# A minibinder interface with a streptococcal cytosolic protein

The target is a cytosolic protein from Streptococcus, or possibly one domain of it.

Target sequence: MVTGLDDAGRQGIDGVYYNPNGHPPYIISEAKYNKAKLGNTLSDGKQMSERWIDRRLENAVGEERIAAIQDAMEFGDVQSHLFNIKQDGRIIVNQLDEMAKKMK

Starting binder sequence: SRFRAVVRRAAERITPEILRLFGIDPALKRAGLNRLSSDRQYKAFAKHLGGIVFMLQTDARRNPALARDFGEAFERFLRQ

Predicted starting complex, target first:
Amino acid sequence: MVTGLDDAGRQGIDGVYYNPNGHPPYIISEAKYNKAKLGNTLSDGKQMSERWIDRRLENAVGEERIAAIQDAMEFGDVQSHLFNIKQDGRIIVNQLDEMAKKMK
Amino acid sequence: SRFRAVVRRAAERITPEILRLFGIDPALKRAGLNRLSSDRQYKAFAKHLGGIVFMLQTDARRNPALARDFGEAFERFLRQ
């Protein structure tokens, strides 16, 4: 994992995975428990949208990595995922589009 | 807490056979899970489980190198 988790009460990107041999090489993820939903922000749009990510990405990955990941986003080499953990332990995975809407 | 219990249930759904596909020793998962002590650590653990589930739901079985790269990230987390 490229980033650690933010502490409780912090509004930020929860995780960025890097795999240099991957297609895509970068995955940005958010985990939600049970019925929790992606939130909407007043200034940056929906949590996990492209605008929301752009405003927070450098804090999540640091100055050393930010340029490479931004280039990857421009070339479609980054996917966003929502991991929803149900009460019985099932994990439902959805890919998110640039507006943080579930694909498929 | 209930959140932690749900994450442990999710971990149990990831069988030893699945872990070996990702190059992860089942004993390492158990030891790493037993060291978790905060909600933040449990959330990080859950995200790695989500990565495994994602790979199983896509054609990642046809790309074992990618599965191993996800497993290496999880292994590094488990050894913390």

All structures and binding outcomes described here come from computation, and none has been measured.

## Helices 1 and 4 along the target's strands

The binder is first altered by p.Ala46Val, in helix 4, and its predicted grip on the target stays about as it was. Alanine only grazes target Ile85 and Ile91, whereas the larger valine rests against target Ala31 and Ile85. Nearby, binder Ala10 trades target Ile91 for Ile85, and binder Leu49 meets Ile91. The added bulk seems to redistribute hydrophobic contact without improving it, so the starting design remains the current lead.

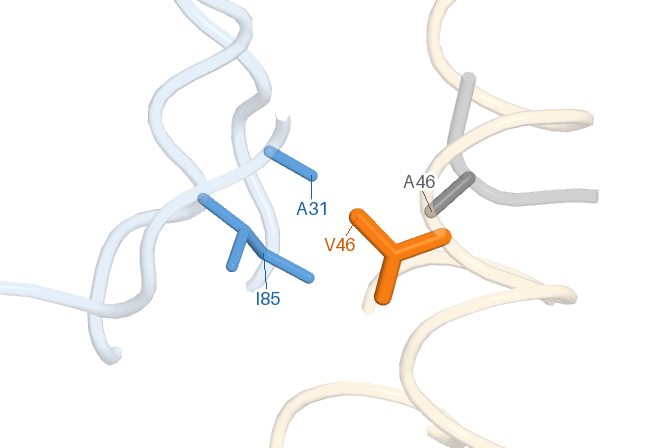
The p.Ala46Val site, with the old side chain in gray, the new one in orange, and target Ala31 and Ile85 in blue. Each close-up shows one of several predicted models, with close polar atoms joined by dashes; the discussion ignores those that don't recur across predictions.

Judged against the current lead, p.Lys43Ile in helix 4 confers diminished predicted binding. The lysine forms a salt bridge with target Glu30 and lies against Ala31, but the isoleucine variant cannot be placed reliably on the target. Loss of the charge pair is a plausible cause, since a branched hydrocarbon offers nothing to a carboxylate.

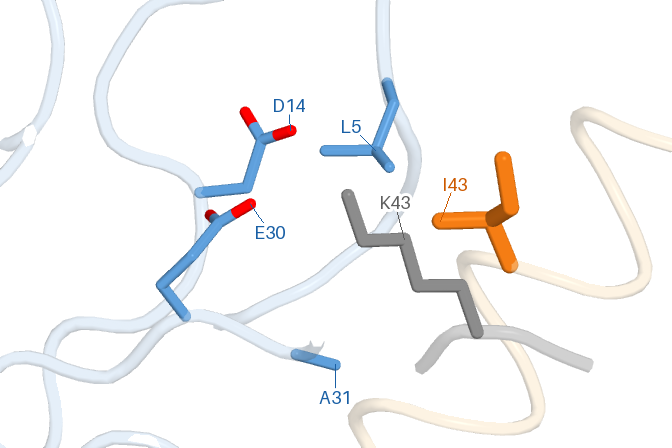
The p.Lys43Ile site with target Leu5, Asp14, Glu30 and Ala31.

Modeling suggests that, upon p.Ala10Thr in helix 1, the binder loses affinity. The alanine methyl group fits against target Gly89 and Ile91, and with threonine no dependable binding arrangement emerges. Because glycine permits a very close approach, there may be too little room here for a branched, partly polar side chain.

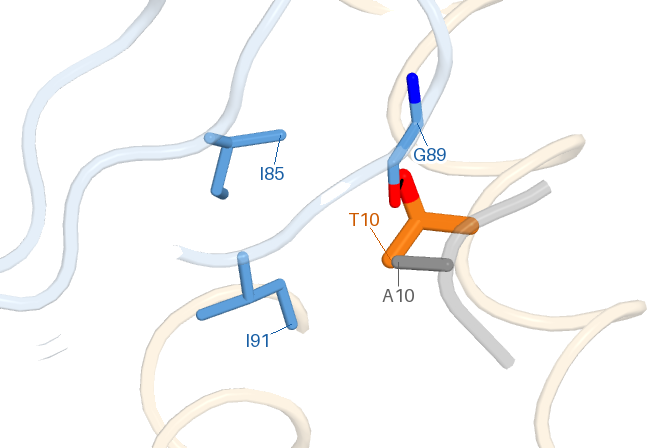
The p.Ala10Thr site with target Ile85, Gly89 and Ile91.

## The target's amino terminus and the surface around Tyr33

It seems that p.Ala73Gln, when placed in helix 5, is favorable to predicted binding. Alanine scarcely reaches target Met1, while the longer glutamine forms a hydrogen bond to its backbone. Elsewhere, binder Arg2 gains contact with target Tyr33, and binder Arg13 loses its salt bridge to target Asp88. A polar group within reach of the target's backbone may account for the benefit. This variant becomes the current lead.

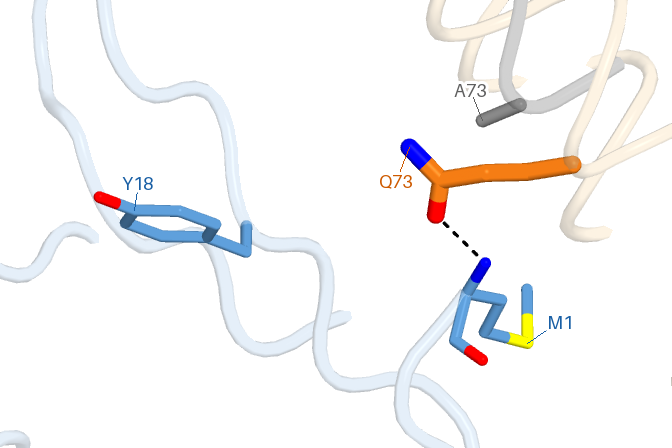
The p.Ala73Gln site with target Met1 and Tyr18.

The helix 1 mutation p.Arg2Leu is, by prediction, probably a neutral change. Both arginine and leucine lean on target Tyr33, which suggests that the ring is served as well by an aliphatic surface as by a charged side chain. Arg2 is retained.

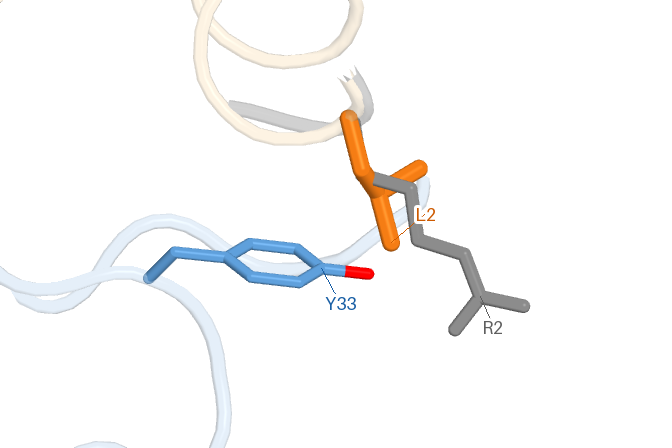
The p.Arg2Leu site with target Tyr33.

With p.Phe3Leu and p.Lys43Glu together, the modeled complex seems more loosely bound. Leucine keeps the contact that phenylalanine makes with target Tyr33, but residue 43 gives up its salt bridge to target Glu30 and lies against Tyr33 instead. Binder Arg2 and Val6 both lose that ring, although binder Arg13 regains its salt bridge to target Asp88. Placing an acid near Glu30 is the likelier fault, in keeping with the isoleucine result, but the two mutations cannot be separated. Neither is kept.

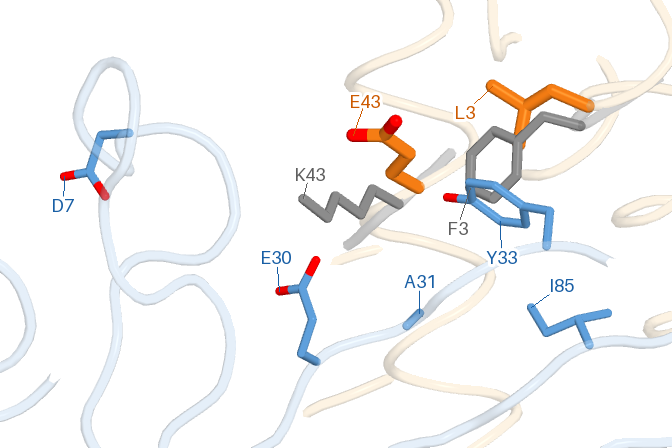
The p.Lys43Glu and p.Phe3Leu sites with target Asp7, Glu30, Ala31, Tyr33 and Ile85.

## The central sheet around target Tyr17 and Ile91

The binder is next altered by p.Lys47Asn in helix 4 and p.Asp59Gln in the following loop, and its predicted grip is thereby tightened. Lys47 forms salt bridges with target Asp14 and Glu30. Asparagine gives these up, keeps the backbone hydrogen bond to target Tyr17, and adds hydrogen bonds to target Ser29 and the backbone of Glu30 and Ala31. At position 59, a marginal contact with target His23 becomes a hydrogen bond to its backbone.

Helix 5 also adjusts: binder Gln73 meets target Tyr18, binder Phe77 meets target Gly4, and binder Leu66 leaves target Asn19. Neutral amides may suit these sites because they can both donate and accept hydrogen bonds, though neither mutation can be credited alone. Both enter the current lead.

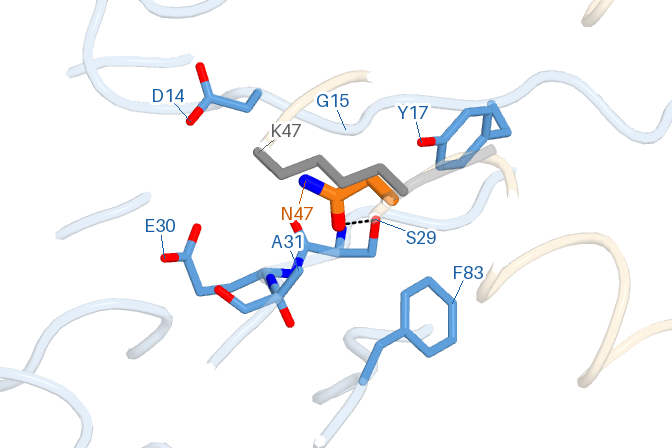
The p.Lys47Asn site with target Asp14, Gly15, Tyr17, Ser29, Glu30, Ala31 and Phe83.

Relative to the current lead, p.Leu49Gly confers greatly diminished predicted binding. Leucine only brushes target Ile91, yet the glycine variant has no trustworthy placement on the target. So slight a contact does not explain so large a loss. Glycine may instead destabilize helix 4 or remove support within the binder's own fold.

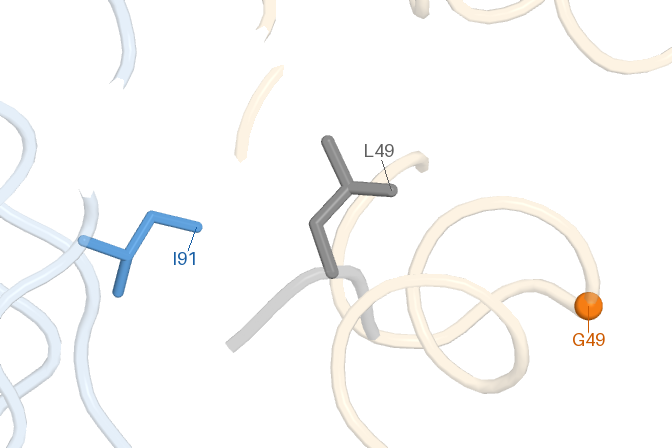
The p.Leu49Gly variant laid onto the earlier design's pose, with target Ile91.

Modeling suggests that the binder retains its affinity upon p.Phe70Tyr in helix 5. Either ring sits against target Tyr17, and the added hydroxyl finds no hydrogen-bonding partner on the target. Binder Arg13 gains a hydrogen bond to the backbone of target Asp88 without evident benefit, and Phe70 stays.

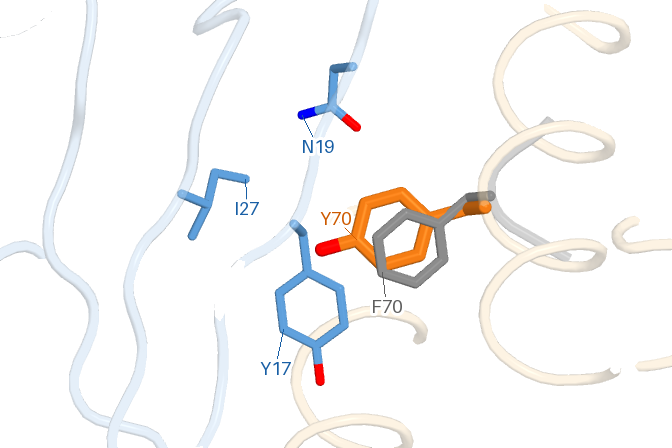
The p.Phe70Tyr site with target Tyr17, Asn19 and Ile27.

## Helix 1 and the target turn at Gln87 and Asp88

Placed in the current lead, p.Val6Ala appears favorable to computed binding. Valine contacts target Tyr33, Ile85 and Gln87, whereas alanine in this variant keeps only Tyr33. The gains lie elsewhere: binder Arg13 bonds to the backbone of target Asp88, binder Ala46 meets target Ile85, and binder Gln80 forms a main-chain hydrogen bond with target Asp6. The smaller side chain may let the surrounding helices settle more comfortably. The mutation is carried forward.

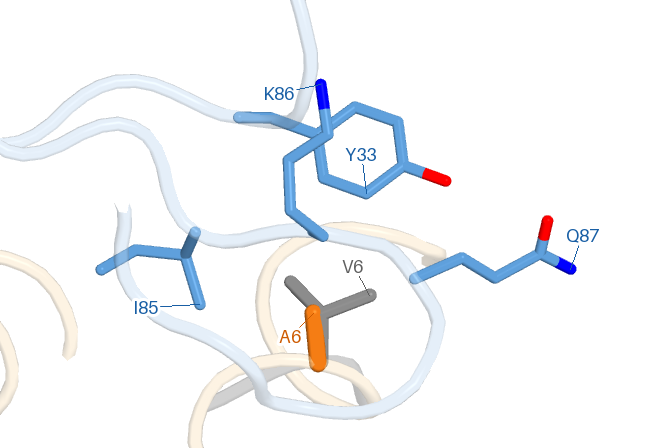
The p.Val6Ala site with target Tyr33, Ile85, Lys86 and Gln87.

The charge reversal p.Arg9Asp is probably neutral for predicted binding. Arginine donates a hydrogen bond to the backbone of target Gln87 and lies along Asp88, while aspartate merely skims the turn. These contacts apparently contribute little, perhaps because water readily replaces them. The current lead is unchanged.

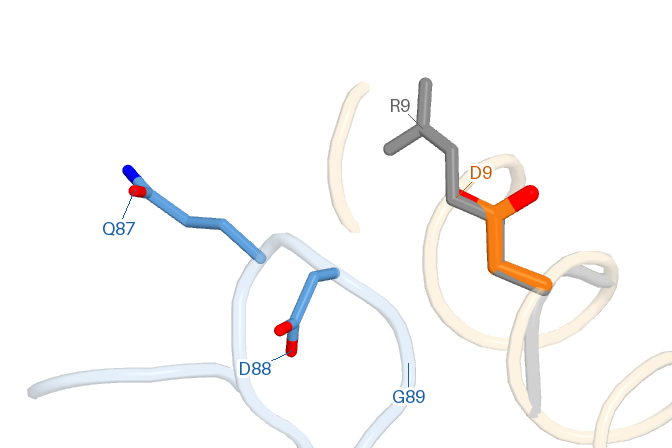
The p.Arg9Asp site with target Gln87, Asp88 and Gly89.

With p.Arg9Lys and p.Gln73Ser, the modeled complex seems about as tightly bound as before. Lysine stays against target Asp88 but loses the bond to Gln87. In helix 5, glutamine by now contacts target Tyr17 and Tyr18 and bonds to the latter's backbone, whereas serine makes only a glancing contact with target Met1. The glutamine's hydrogen bond thus looks dispensable in this setting, although the paired mutations could mask each other. Neither is adopted.

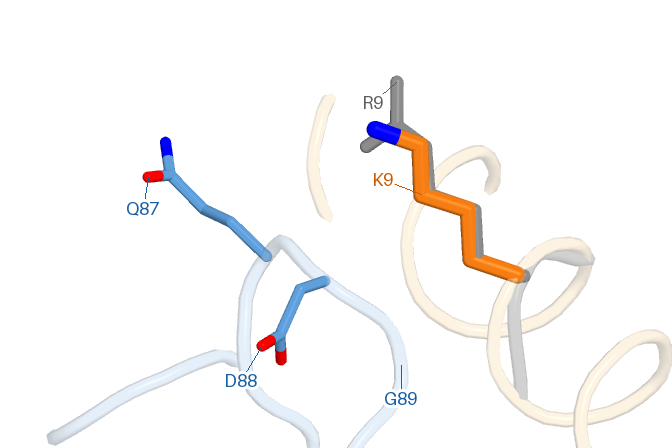
The p.Arg9Lys site with target Gln87, Asp88 and Gly89.

## Helix 5 and the target loop around Asn21

The binder is altered by p.Leu66Ala, which tightens its predicted hold on the target. Leucine lies against target Asn21 and Gly22, and alanine against Asn21 alone. Binder Asn63 now bonds to the backbone of that asparagine, binder Ala65 also contacts it, and binder Lys43 meets target Ala31. Meanwhile, binder Arg35 loses target Leu5 and a salt bridge to Asp6, and binder Arg40 leaves target Gly9. Removing a bulky hydrophobic group plausibly lets the helix approach this polar loop. The variant becomes the current lead.

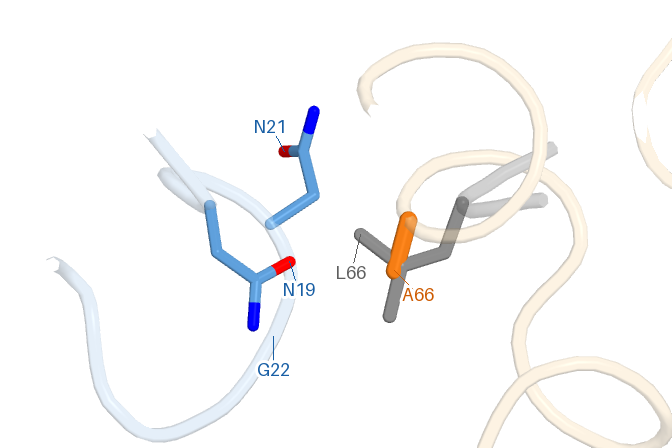
The p.Leu66Ala site with target Asn19, Asn21 and Gly22.

## Helix 4 and the loop before it

Compared with the current lead, p.Gly51Ala confers no appreciable change in predicted binding. Glycine is just within reach of target Phe83, and the new methyl group rests on target Tyr17. Binder Arg35 recovers its contacts with target Leu5 and Asp6, and binder Phe77 forms a main-chain hydrogen bond with Leu5. There is evidently room for alanine, but the extra contacts bring no clear advantage, and glycine is kept.

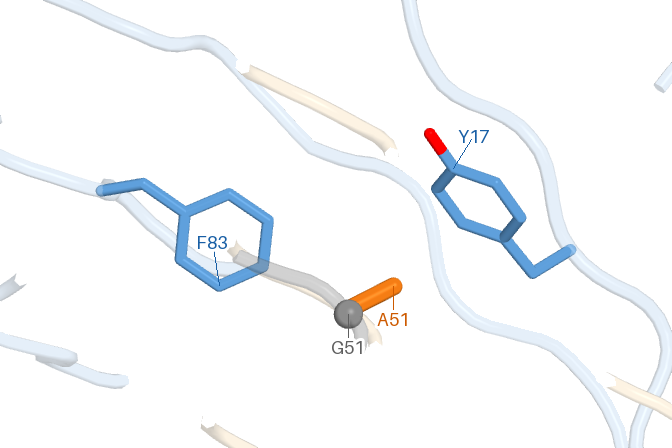
The p.Gly51Ala site with target Tyr17 and Phe83.

Modeling suggests that, upon p.Leu36Pro, the binder loses a great deal of affinity. This loop leucine has only a faint contact with target Leu5, and proline makes no lasting contact at all. Binder Gln59 also loses a hydrogen bond to target Asn19. The local contacts hardly account for the outcome; proline's restricted backbone may distort the loop that positions helix 4.

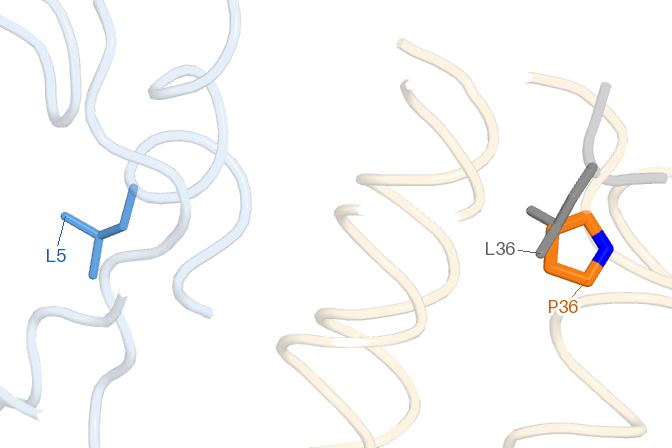
The p.Leu36Pro site with target Leu5.

It seems that p.Leu49Ile is inconsequential for predicted binding. Isoleucine engages target Ile91 more fully than leucine does, while binder Ala46 loses target Ile85. Taken with the glycine result, this suggests that position 49 needs hydrophobic bulk more than one exact shape. Leucine remains.

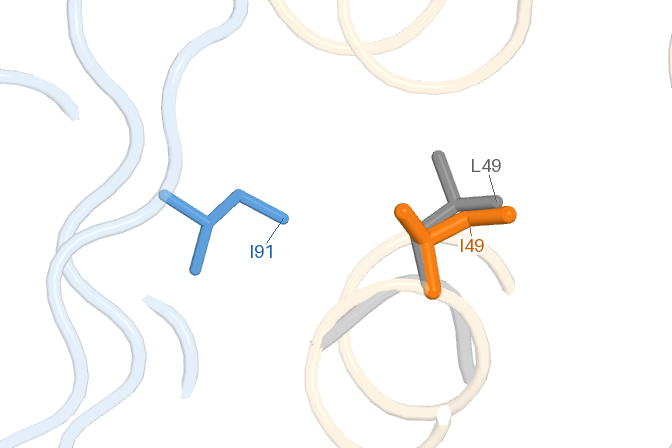
The p.Leu49Ile site with target Ile91.

The mutation p.Val53Ala is probably a neutral change in the modeled complex. Both side chains contact target Ile91, so a methyl group appears sufficient here. The current lead keeps its valine.

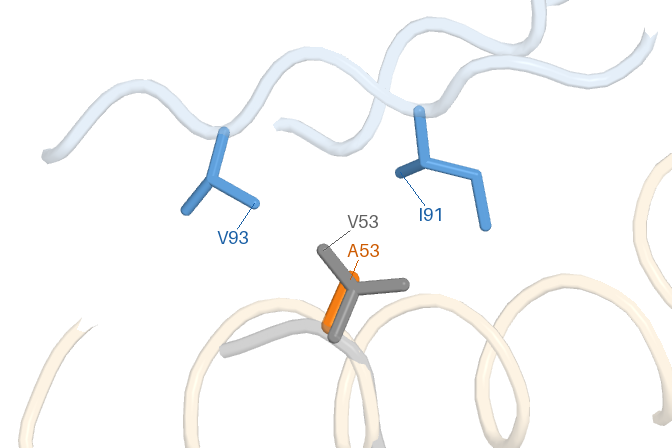
The p.Val53Ala site with target Ile91 and Val93.

## The interface as a whole

The best design of the series carries p.Val6Ala, p.Lys47Asn, p.Asp59Gln, p.Leu66Ala and p.Ala73Gln, and it is predicted to bind far better than the starting design, with a confidently modeled interface.

Its sequence is: SRFRAAVRRAAERITPEILRLFGIDPALKRAGLNRLSSDRQYKAFANHLGGIVFMLQTQARRNPAAARDFGEQFERFLRQ

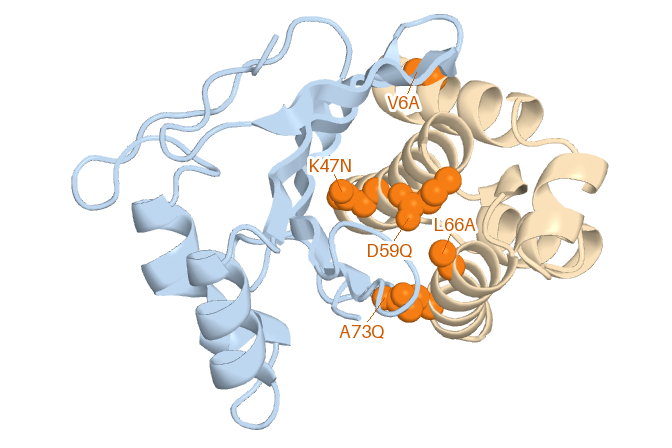
The whole final complex, with the target in pale blue, the binder in pale orange and the side chains that differ from the start as orange spheres.

The predictions favor a binder whose helix 4 matches both the polar and the hydrophobic parts of the target's sheet. On the polar side, they prefer lysine at position 43, facing target Asp14 and Glu30. They also favor the amide pair Asn47 and Gln59, tested only together, which bond to target Tyr17 and Ser29 and to target Asn19 and His23, respectively. On the hydrophobic side, binder Phe54 covers a patch that includes target Ile27, Phe83 and Val93, although no variant tests its importance.

On the flanking helices, the predictions favor alanine at binder positions 6, 10 and 66, where close approach seems to matter more than side-chain surface. Either aromatic ring tried at position 70 serves against target Tyr17, and glutamine is preferred to alanine at 73, where serine may also do. Binder positions 2, 9, 46, 51 and 53 tolerate the substitutions tried. The predictions argue against removing the positive charge at 43 or putting threonine at 10, and most strongly against glycine at 49 or proline at 36, where leucines with little target contact probably help the binder hold its shape.